The target is an anticodon-binding domain-containing protein from Pseudomonadota.

Target sequence: MMLHRAVLGSLERFIGILIEQYAGAFPVWLTPVQAVVVTITEDANGAAQSVVEKLRQQGLRAELDARNETLSYKVREHSLQKIPYVLVVGRKEAADGTVTVRKLGTDAQQTVPVDEFVERLVDEGRLP

Starting minibinder sequence: HNERRLRILAVETMRAAIALYYQIAKMKRSGGSSRAEIREFMRLYRAFKEALARLMRFIEEQAQ

The predicted pose of the binder on its target:
Amino acid sequence: MMLHRAVLGSLERFIGILIEQYAGAFPVWLTPVQAVVVTITEDANGAAQSVVEKLRQQGLRAELDARNETLSYKVREHSLQKIPYVLVVGRKEAADGTVTVRKLGTDAQQTVPVDEFVERLVDEGRLP
Amino acid sequence: HNERRLRILAVETMRAAIALYYQIAKMKRSGGSSRAEIREFMRLYRAFKEALARLMRFIEEQAQ
Repeated sequence: MMLHRAVLGSLERFIGILIEQYAGAFPVWLTPVQAVVVTITEDANGAAQSVVEKLRQQGLRAELDARNETLSYKVREHSLQKIPYVLVVGRKEAADGTVTVRKLGTDAQQTVPVDEFVERLVDEGRLP
Repeated sequence: HNERRLRILAVETMRAAIALYYQIAKMKRSGGSSRAEIREFMRLYRAFKEALARLMRFIEEQAQ
């Protein structure tokens, strides 16, 4: 199907109004993808997929990024997509049952147990 | 109860619109429209249209 220019323009303006209302920072309950789990190495893929499944089982919108790219490239790409949480899973996190959490708009990182983060995100993602 | 369902449908429609916006912004940053980017845009556009249709159908049913 060919994209019509007028349709794209109308959609862009409607979305722009929504962005202005939220100042470009959407609450977690409104975002299309709430968290992306990013792997450092392939041997963490199983643990990372398990984290995504745990989040999805709670009704959260989570994705996996196990692409063969650098960690910094993956983090930057998801930050540009305004994903509120990037969860890093490397060998240490997989072994320890943890995730290293990066929240959009902060420099801080925190390593926490998977189930603790899941509970936190469930709470934050609840519809008002 | 109908108010909660209306809110859920509205939020789903808004999420789909936001996802579509992010895809458009991504395509603008890349400077091109690869087959993969066009395919993802079309998937998101269909999802938005479907969400909007569900919302509008619910609204019409409540007006009866």

All structures and outcomes below were predicted by a structural model and, though plausible, have not been verified by measurement.

## Round 1: Ile18Met and Tyr45Trp

Ile18, in the binder's first helix, lay against target Phe26, Leu30 and Pro32, while Tyr45, in its second, touched target Val7 and Leu11. With methionine and tryptophan in their places, computed binding went down, and the starting design remained the parent. The model could not place the variant reliably, and either mutation may have been responsible.

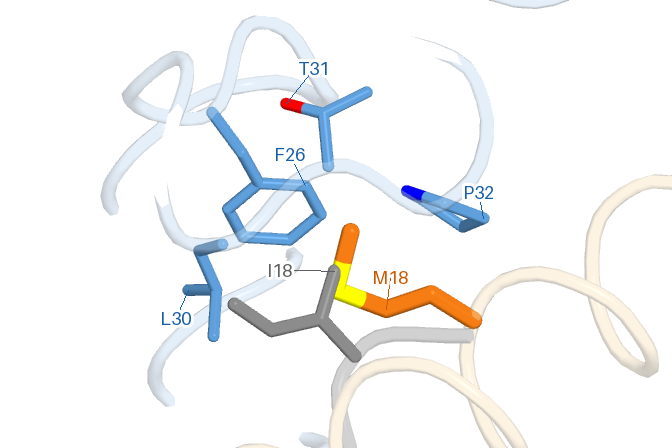
Ile18Met near target Phe26, Leu30 and Pro32, with the old side chain in gray, the new one in orange and target residues in blue. The close-ups each come from a single predicted structure, whose polar contacts are dashed; some don't hold up in repeat predictions, and the text doesn't count them.

## Round 2: Arg7Glu and Lys28Pro

Binder Arg7 hydrogen-bonded to the backbone of target Pro128, and binder Lys28 formed a salt bridge with target Glu12. Mutating them to glutamate and proline lowered computed binding, so neither was kept. No dependable pose emerged. Glutamate cannot donate arginine's hydrogen bond and proline tends to break helices, but the effects were not separated.

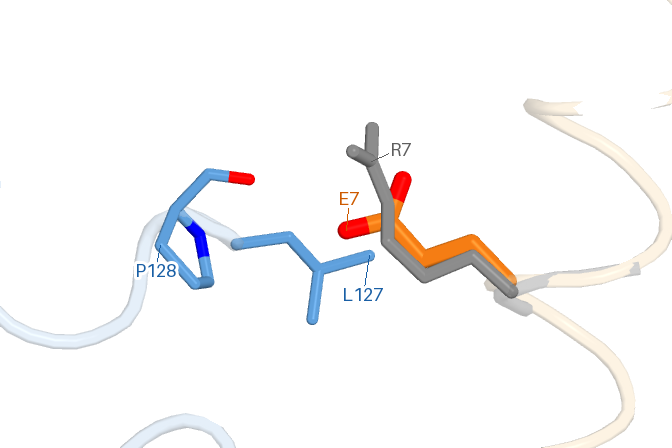
Arg7Glu beside target Leu127 and Pro128, with the variant overlaid on the earlier pose.

## Round 3: Arg7Phe

Binder Arg7, with its hydrogen bond to target Pro128, was next replaced by phenylalanine. Computed binding rose sharply, and this variant became the parent. The ring nestled against target Trp29, Leu127 and Pro128, a nonpolar patch that probably suited it better than a charged group. Binder Arg4 took over the hydrogen bond, and binder Ala17 came into contact with target Ile15.

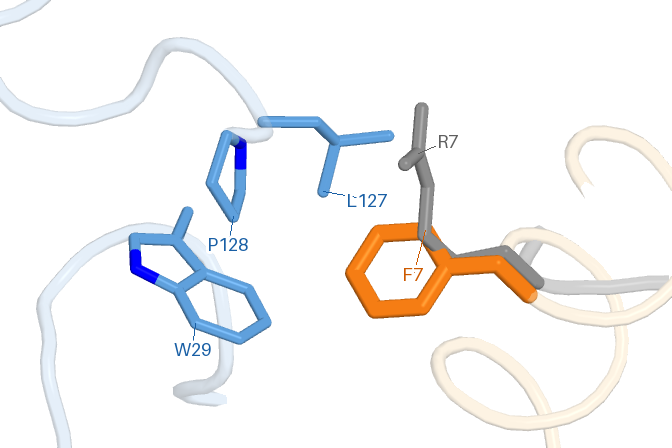
Arg7Phe with target Trp29, Leu127 and Pro128.

## Round 4: Thr13Val

Thr13, a first-helix binder residue with no lasting target contact, was changed to the similarly shaped valine. Computed binding held level, and the parent stayed. Valine also remained clear of the target, which probably explains why losing the hydroxyl mattered little.

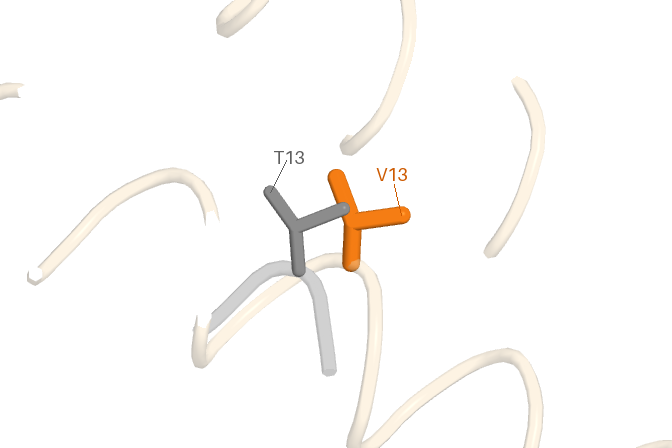
Thr13Val, with no target residue near enough to be drawn.

## Round 5: Lys26Arg

In the parent, binder Lys26 rested against target Gln81. Arginine here left computed binding essentially unchanged and was not adopted. It formed a salt bridge with target Glu77, as lysine had in the starting design, suggesting that either positive side chain could serve.

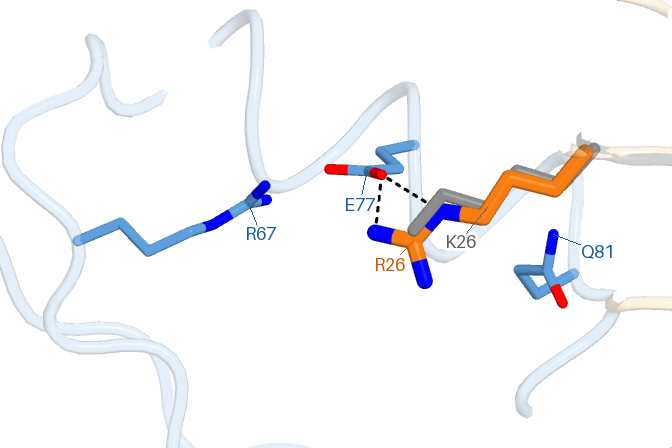
Lys26Arg with target Arg67, Glu77 and Gln81.

## Round 6: Phe41Ile

Phe41, in the binder's second helix, touched target Leu8 and was mutated to isoleucine. There was no appreciable change in computed binding, so phenylalanine stayed. The smaller side chain made no persistent target contact, implying that the ring's contact had contributed little.

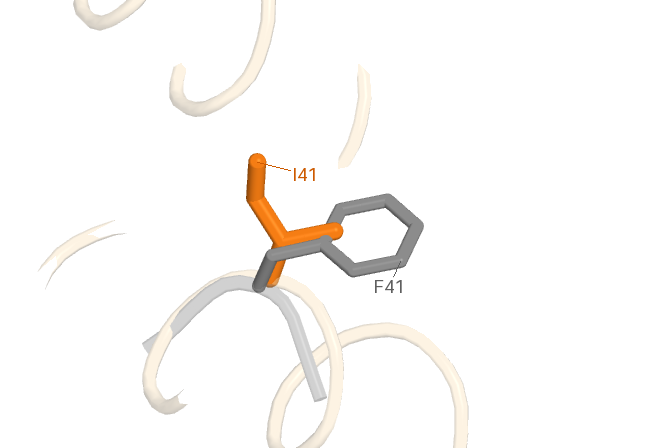
Phe41Ile, with the old binder overlaid on the new pose and no target residue within drawing range.

## Round 7: Ile8Trp and Lys28Tyr

Binder Ile8, which only grazed target Leu127, became tryptophan, and binder Lys28, the partner of target Glu12, became tyrosine. Computed binding fell, and the pair was dropped. Trp8 leaned on Leu127, but Tyr28 found no stable partner, and binder Arg4 lost its hydrogen bond to target Pro128. The lost polar interactions may have outweighed the added packing, though neither mutation was tested alone.

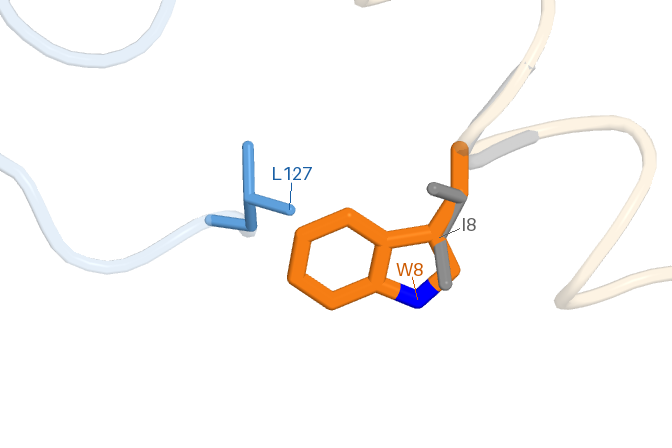
Ile8Trp beside target Leu127, with the old binder overlaid on the new pose.

## Round 8: Tyr22Leu

Binder Tyr22 lay against target Gln81 and Lys82. Replacing it with leucine raised computed binding and gave a new parent. Leu22 kept the contact with Gln81 but added none, so the contacts alone did not explain the gain. A smaller side chain that favors helices may have fitted more comfortably.

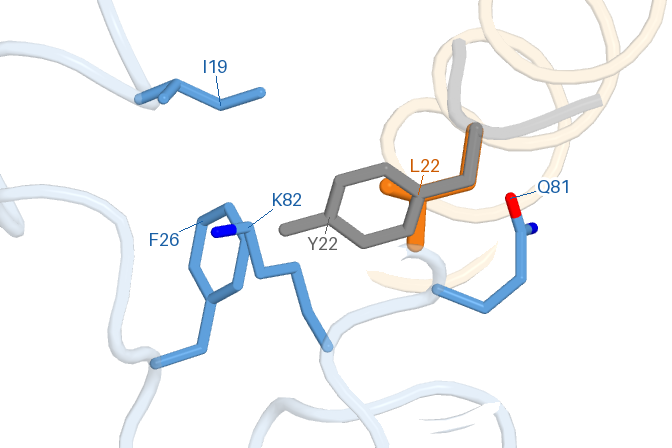
Tyr22Leu with target Ile19, Phe26, Gln81 and Lys82.

## Round 9: Thr13Val in the Leu22 parent

Binder Thr13, still without a regular target contact, was again mutated to valine. Computed binding scarcely moved, and threonine was retained. This time valine brushed target Leu11, apparently too lightly to matter.

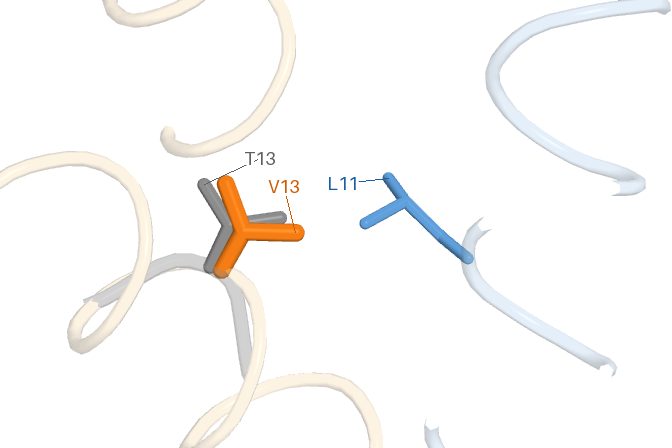
Thr13Val near target Leu11, with the old binder overlaid on the new pose.

## Round 10: Met14Ile

Binder Met14, which touched target Leu30, was exchanged for isoleucine. Computed binding was about the same, leaving the parent in place. Ile14 reached both Leu18 and Leu30 of the target, and binder Arg15 gained contact with target Thr31. The site seemed to accept either nonpolar shape, and additional contacts did not guarantee a gain.

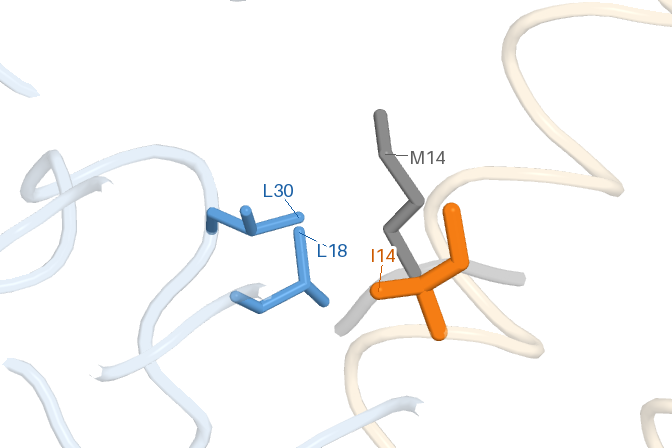
Met14Ile with target Leu18 and Leu30.

## Round 11: Ala17Ser

Binder Ala17 sat against target Ile15. Serine made no real difference to computed binding and was not carried forward. It preserved the Ile15 contact, presumably because it was small enough to occupy much the same space.

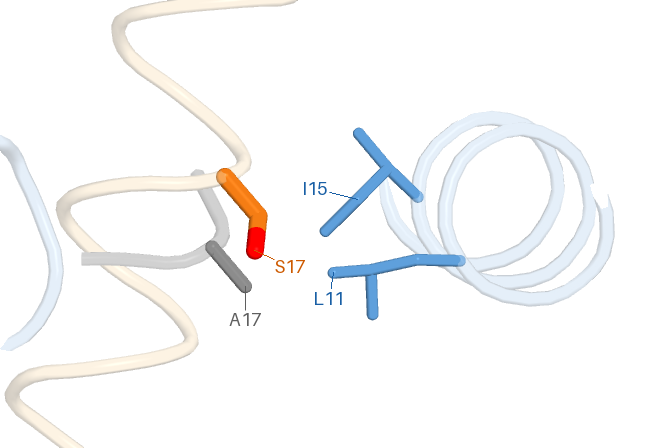
Ala17Ser with target Leu11 and Ile15.

## Round 12: Arg15Asn

Binder Arg15 hydrogen-bonded to the backbone of target Trp29 and lay along target Leu30 and Arg61, despite sharing the latter's charge. With asparagine in its place, computed binding dropped steeply, and the parent was retained. The variant's position on the target was uncertain. Arginine's long reach, which allowed both packing and the hydrogen bond, was probably worth more than relief from charge repulsion.

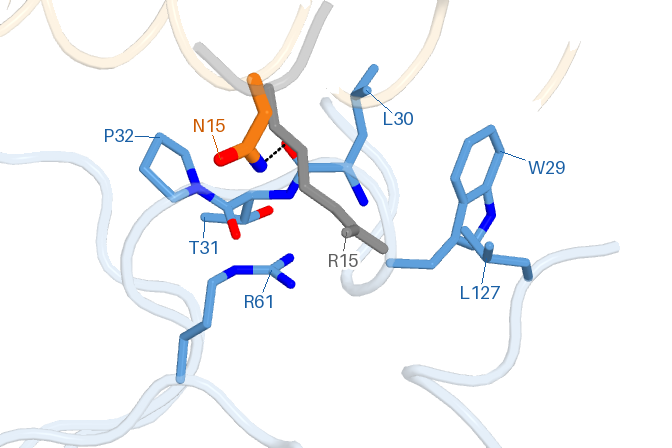
Arg15Asn with target Trp29, Leu30, Arg61 and their neighbors.

## Round 13: Ile18Ala

Binder Ile18, seated among target Phe26, Leu30 and Pro32, was shortened to alanine. A large fall in computed binding followed, so isoleucine stayed. Ala18 still touched Phe26 and Pro32 but no longer reached Leu30, and the salt bridge from binder Lys26 to target Glu77 disappeared. A methyl group probably left this hydrophobic site underfilled.

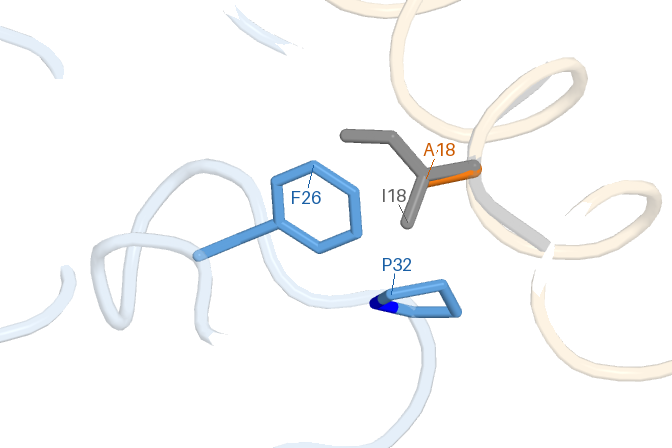
Ile18Ala with target Phe26 and Pro32, the old binder overlaid on the new pose.

## Round 14: Ala19Val

Binder Ala19, in contact with target Pro32, was enlarged to valine. Computed binding went down markedly, and the mutation was discarded. Val19 still met Pro32, but binder Lys26 lost its contacts with target Glu77 and Gln81, and binder Arg29 lost a hydrogen bond to Gln81. The branched side chain may have acted as a wedge, displacing the later turns of the helix.

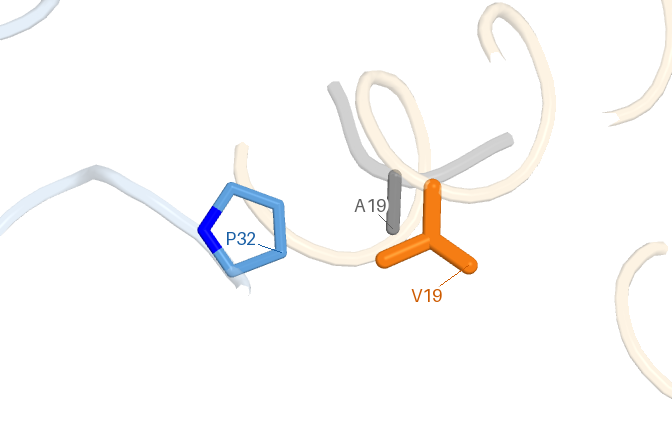
Ala19Val beside target Pro32.

## Round 15: Tyr21Trp and Phe48Lys

Binder Tyr21, which covered target Ile15 and Ile19, became tryptophan. Phe48, in the binder's second helix and by now without a sustained target contact, became lysine. Together they increased computed binding, and the variant became the parent.

The binder shifted on the target. Trp21 lay against target Ile19 and Phe26, and Lys48 formed a salt bridge with target Glu12. Binder Ile18 also reached target Ile19, and binder Leu52 met Glu12. The broader ring and the complementary charge could each have helped, but their contributions could not be told apart.

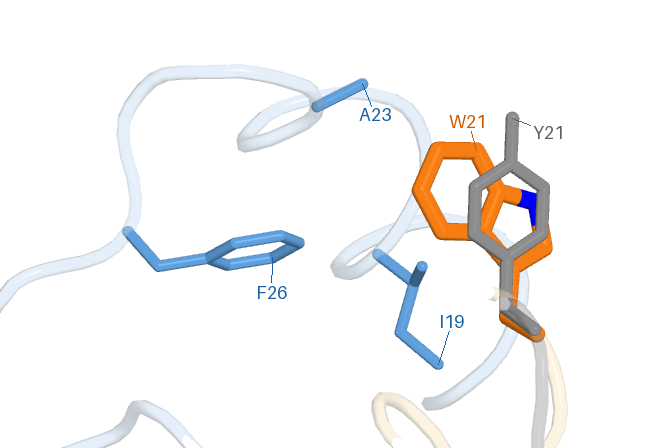
Tyr21Trp with target Ile19, Ala23 and Phe26, the old binder overlaid on the new pose.

## Round 16: Arg15Tyr and Leu22Ile

Binder Arg15, still hydrogen-bonded to target Trp29 and flanked by target Leu30 and Arg61, became tyrosine. Binder Leu22, then touching target Gln81 and Lys82, became isoleucine. Computed binding fell a long way, and the parent stood. No trustworthy pose was found. Losing Arg15 was a plausible cause, given round 12, but branching close to the backbone at position 22 may also have hurt.

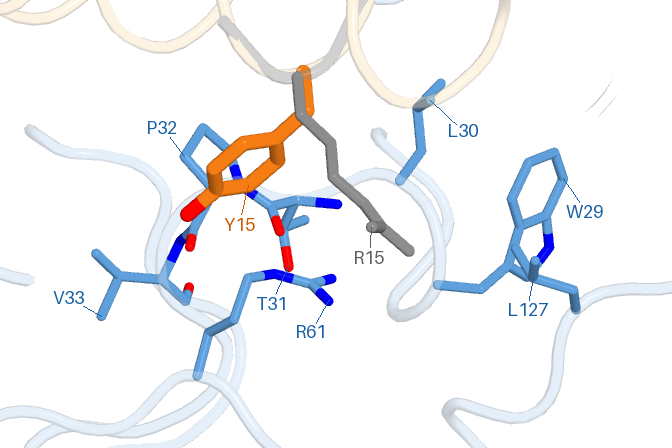
Arg15Tyr near target Trp29, Leu30 and Arg61, with the variant overlaid on the earlier pose.

## What the predictions favor

The best design came from round 15 and carried Arg7Phe, Tyr21Trp, Tyr22Leu and Phe48Lys. Its computed binding was far above that of the starting design, and its interface was modelled with confidence.

Final sequence: HNERRLFILAVETMRAAIALWLQIAKMKRSGGSSRAEIREFMRLYRAKKEALARLMRFIEEQAQ

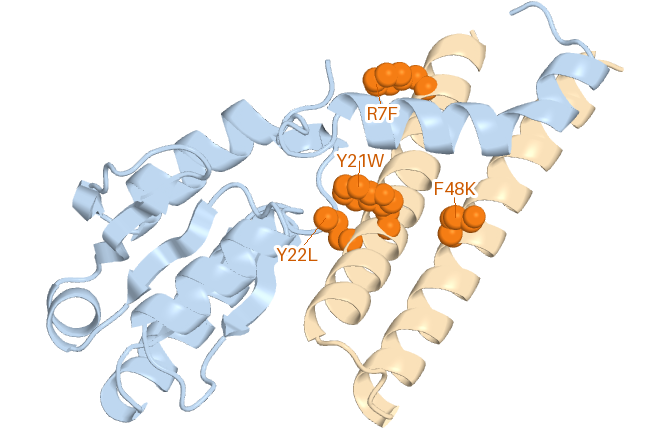
The final complex, with the target in pale blue, the binder in pale orange and side chains that differ from the start as orange spheres.

The predictions favor a first helix that presents well-fitted nonpolar side chains to the target. Binder position 7 suits an aromatic ring beside target Leu127 and Pro128, with Val11 nearby on target Trp29. Position 18 needs isoleucine's bulk among target Phe26, Leu30 and Pro32, whereas position 19 should stay as small as alanine. Leucine is preferred to tyrosine at 22, and position 14 accepts methionine or isoleucine.

Among the binder's polar residues, the predictions favor Arg15 for reaching the backbone of target Trp29, and position 26 accepts lysine or arginine opposite target Glu77. Trp21 on target Ile19 and Phe26, and Lys48 opposite target Glu12, are supported only as a pair. The modest changes at binder positions 13, 17 and 41 offered little. The changes to avoid are replacing Arg15, shrinking Ile18 and crowding target Pro32 from position 19.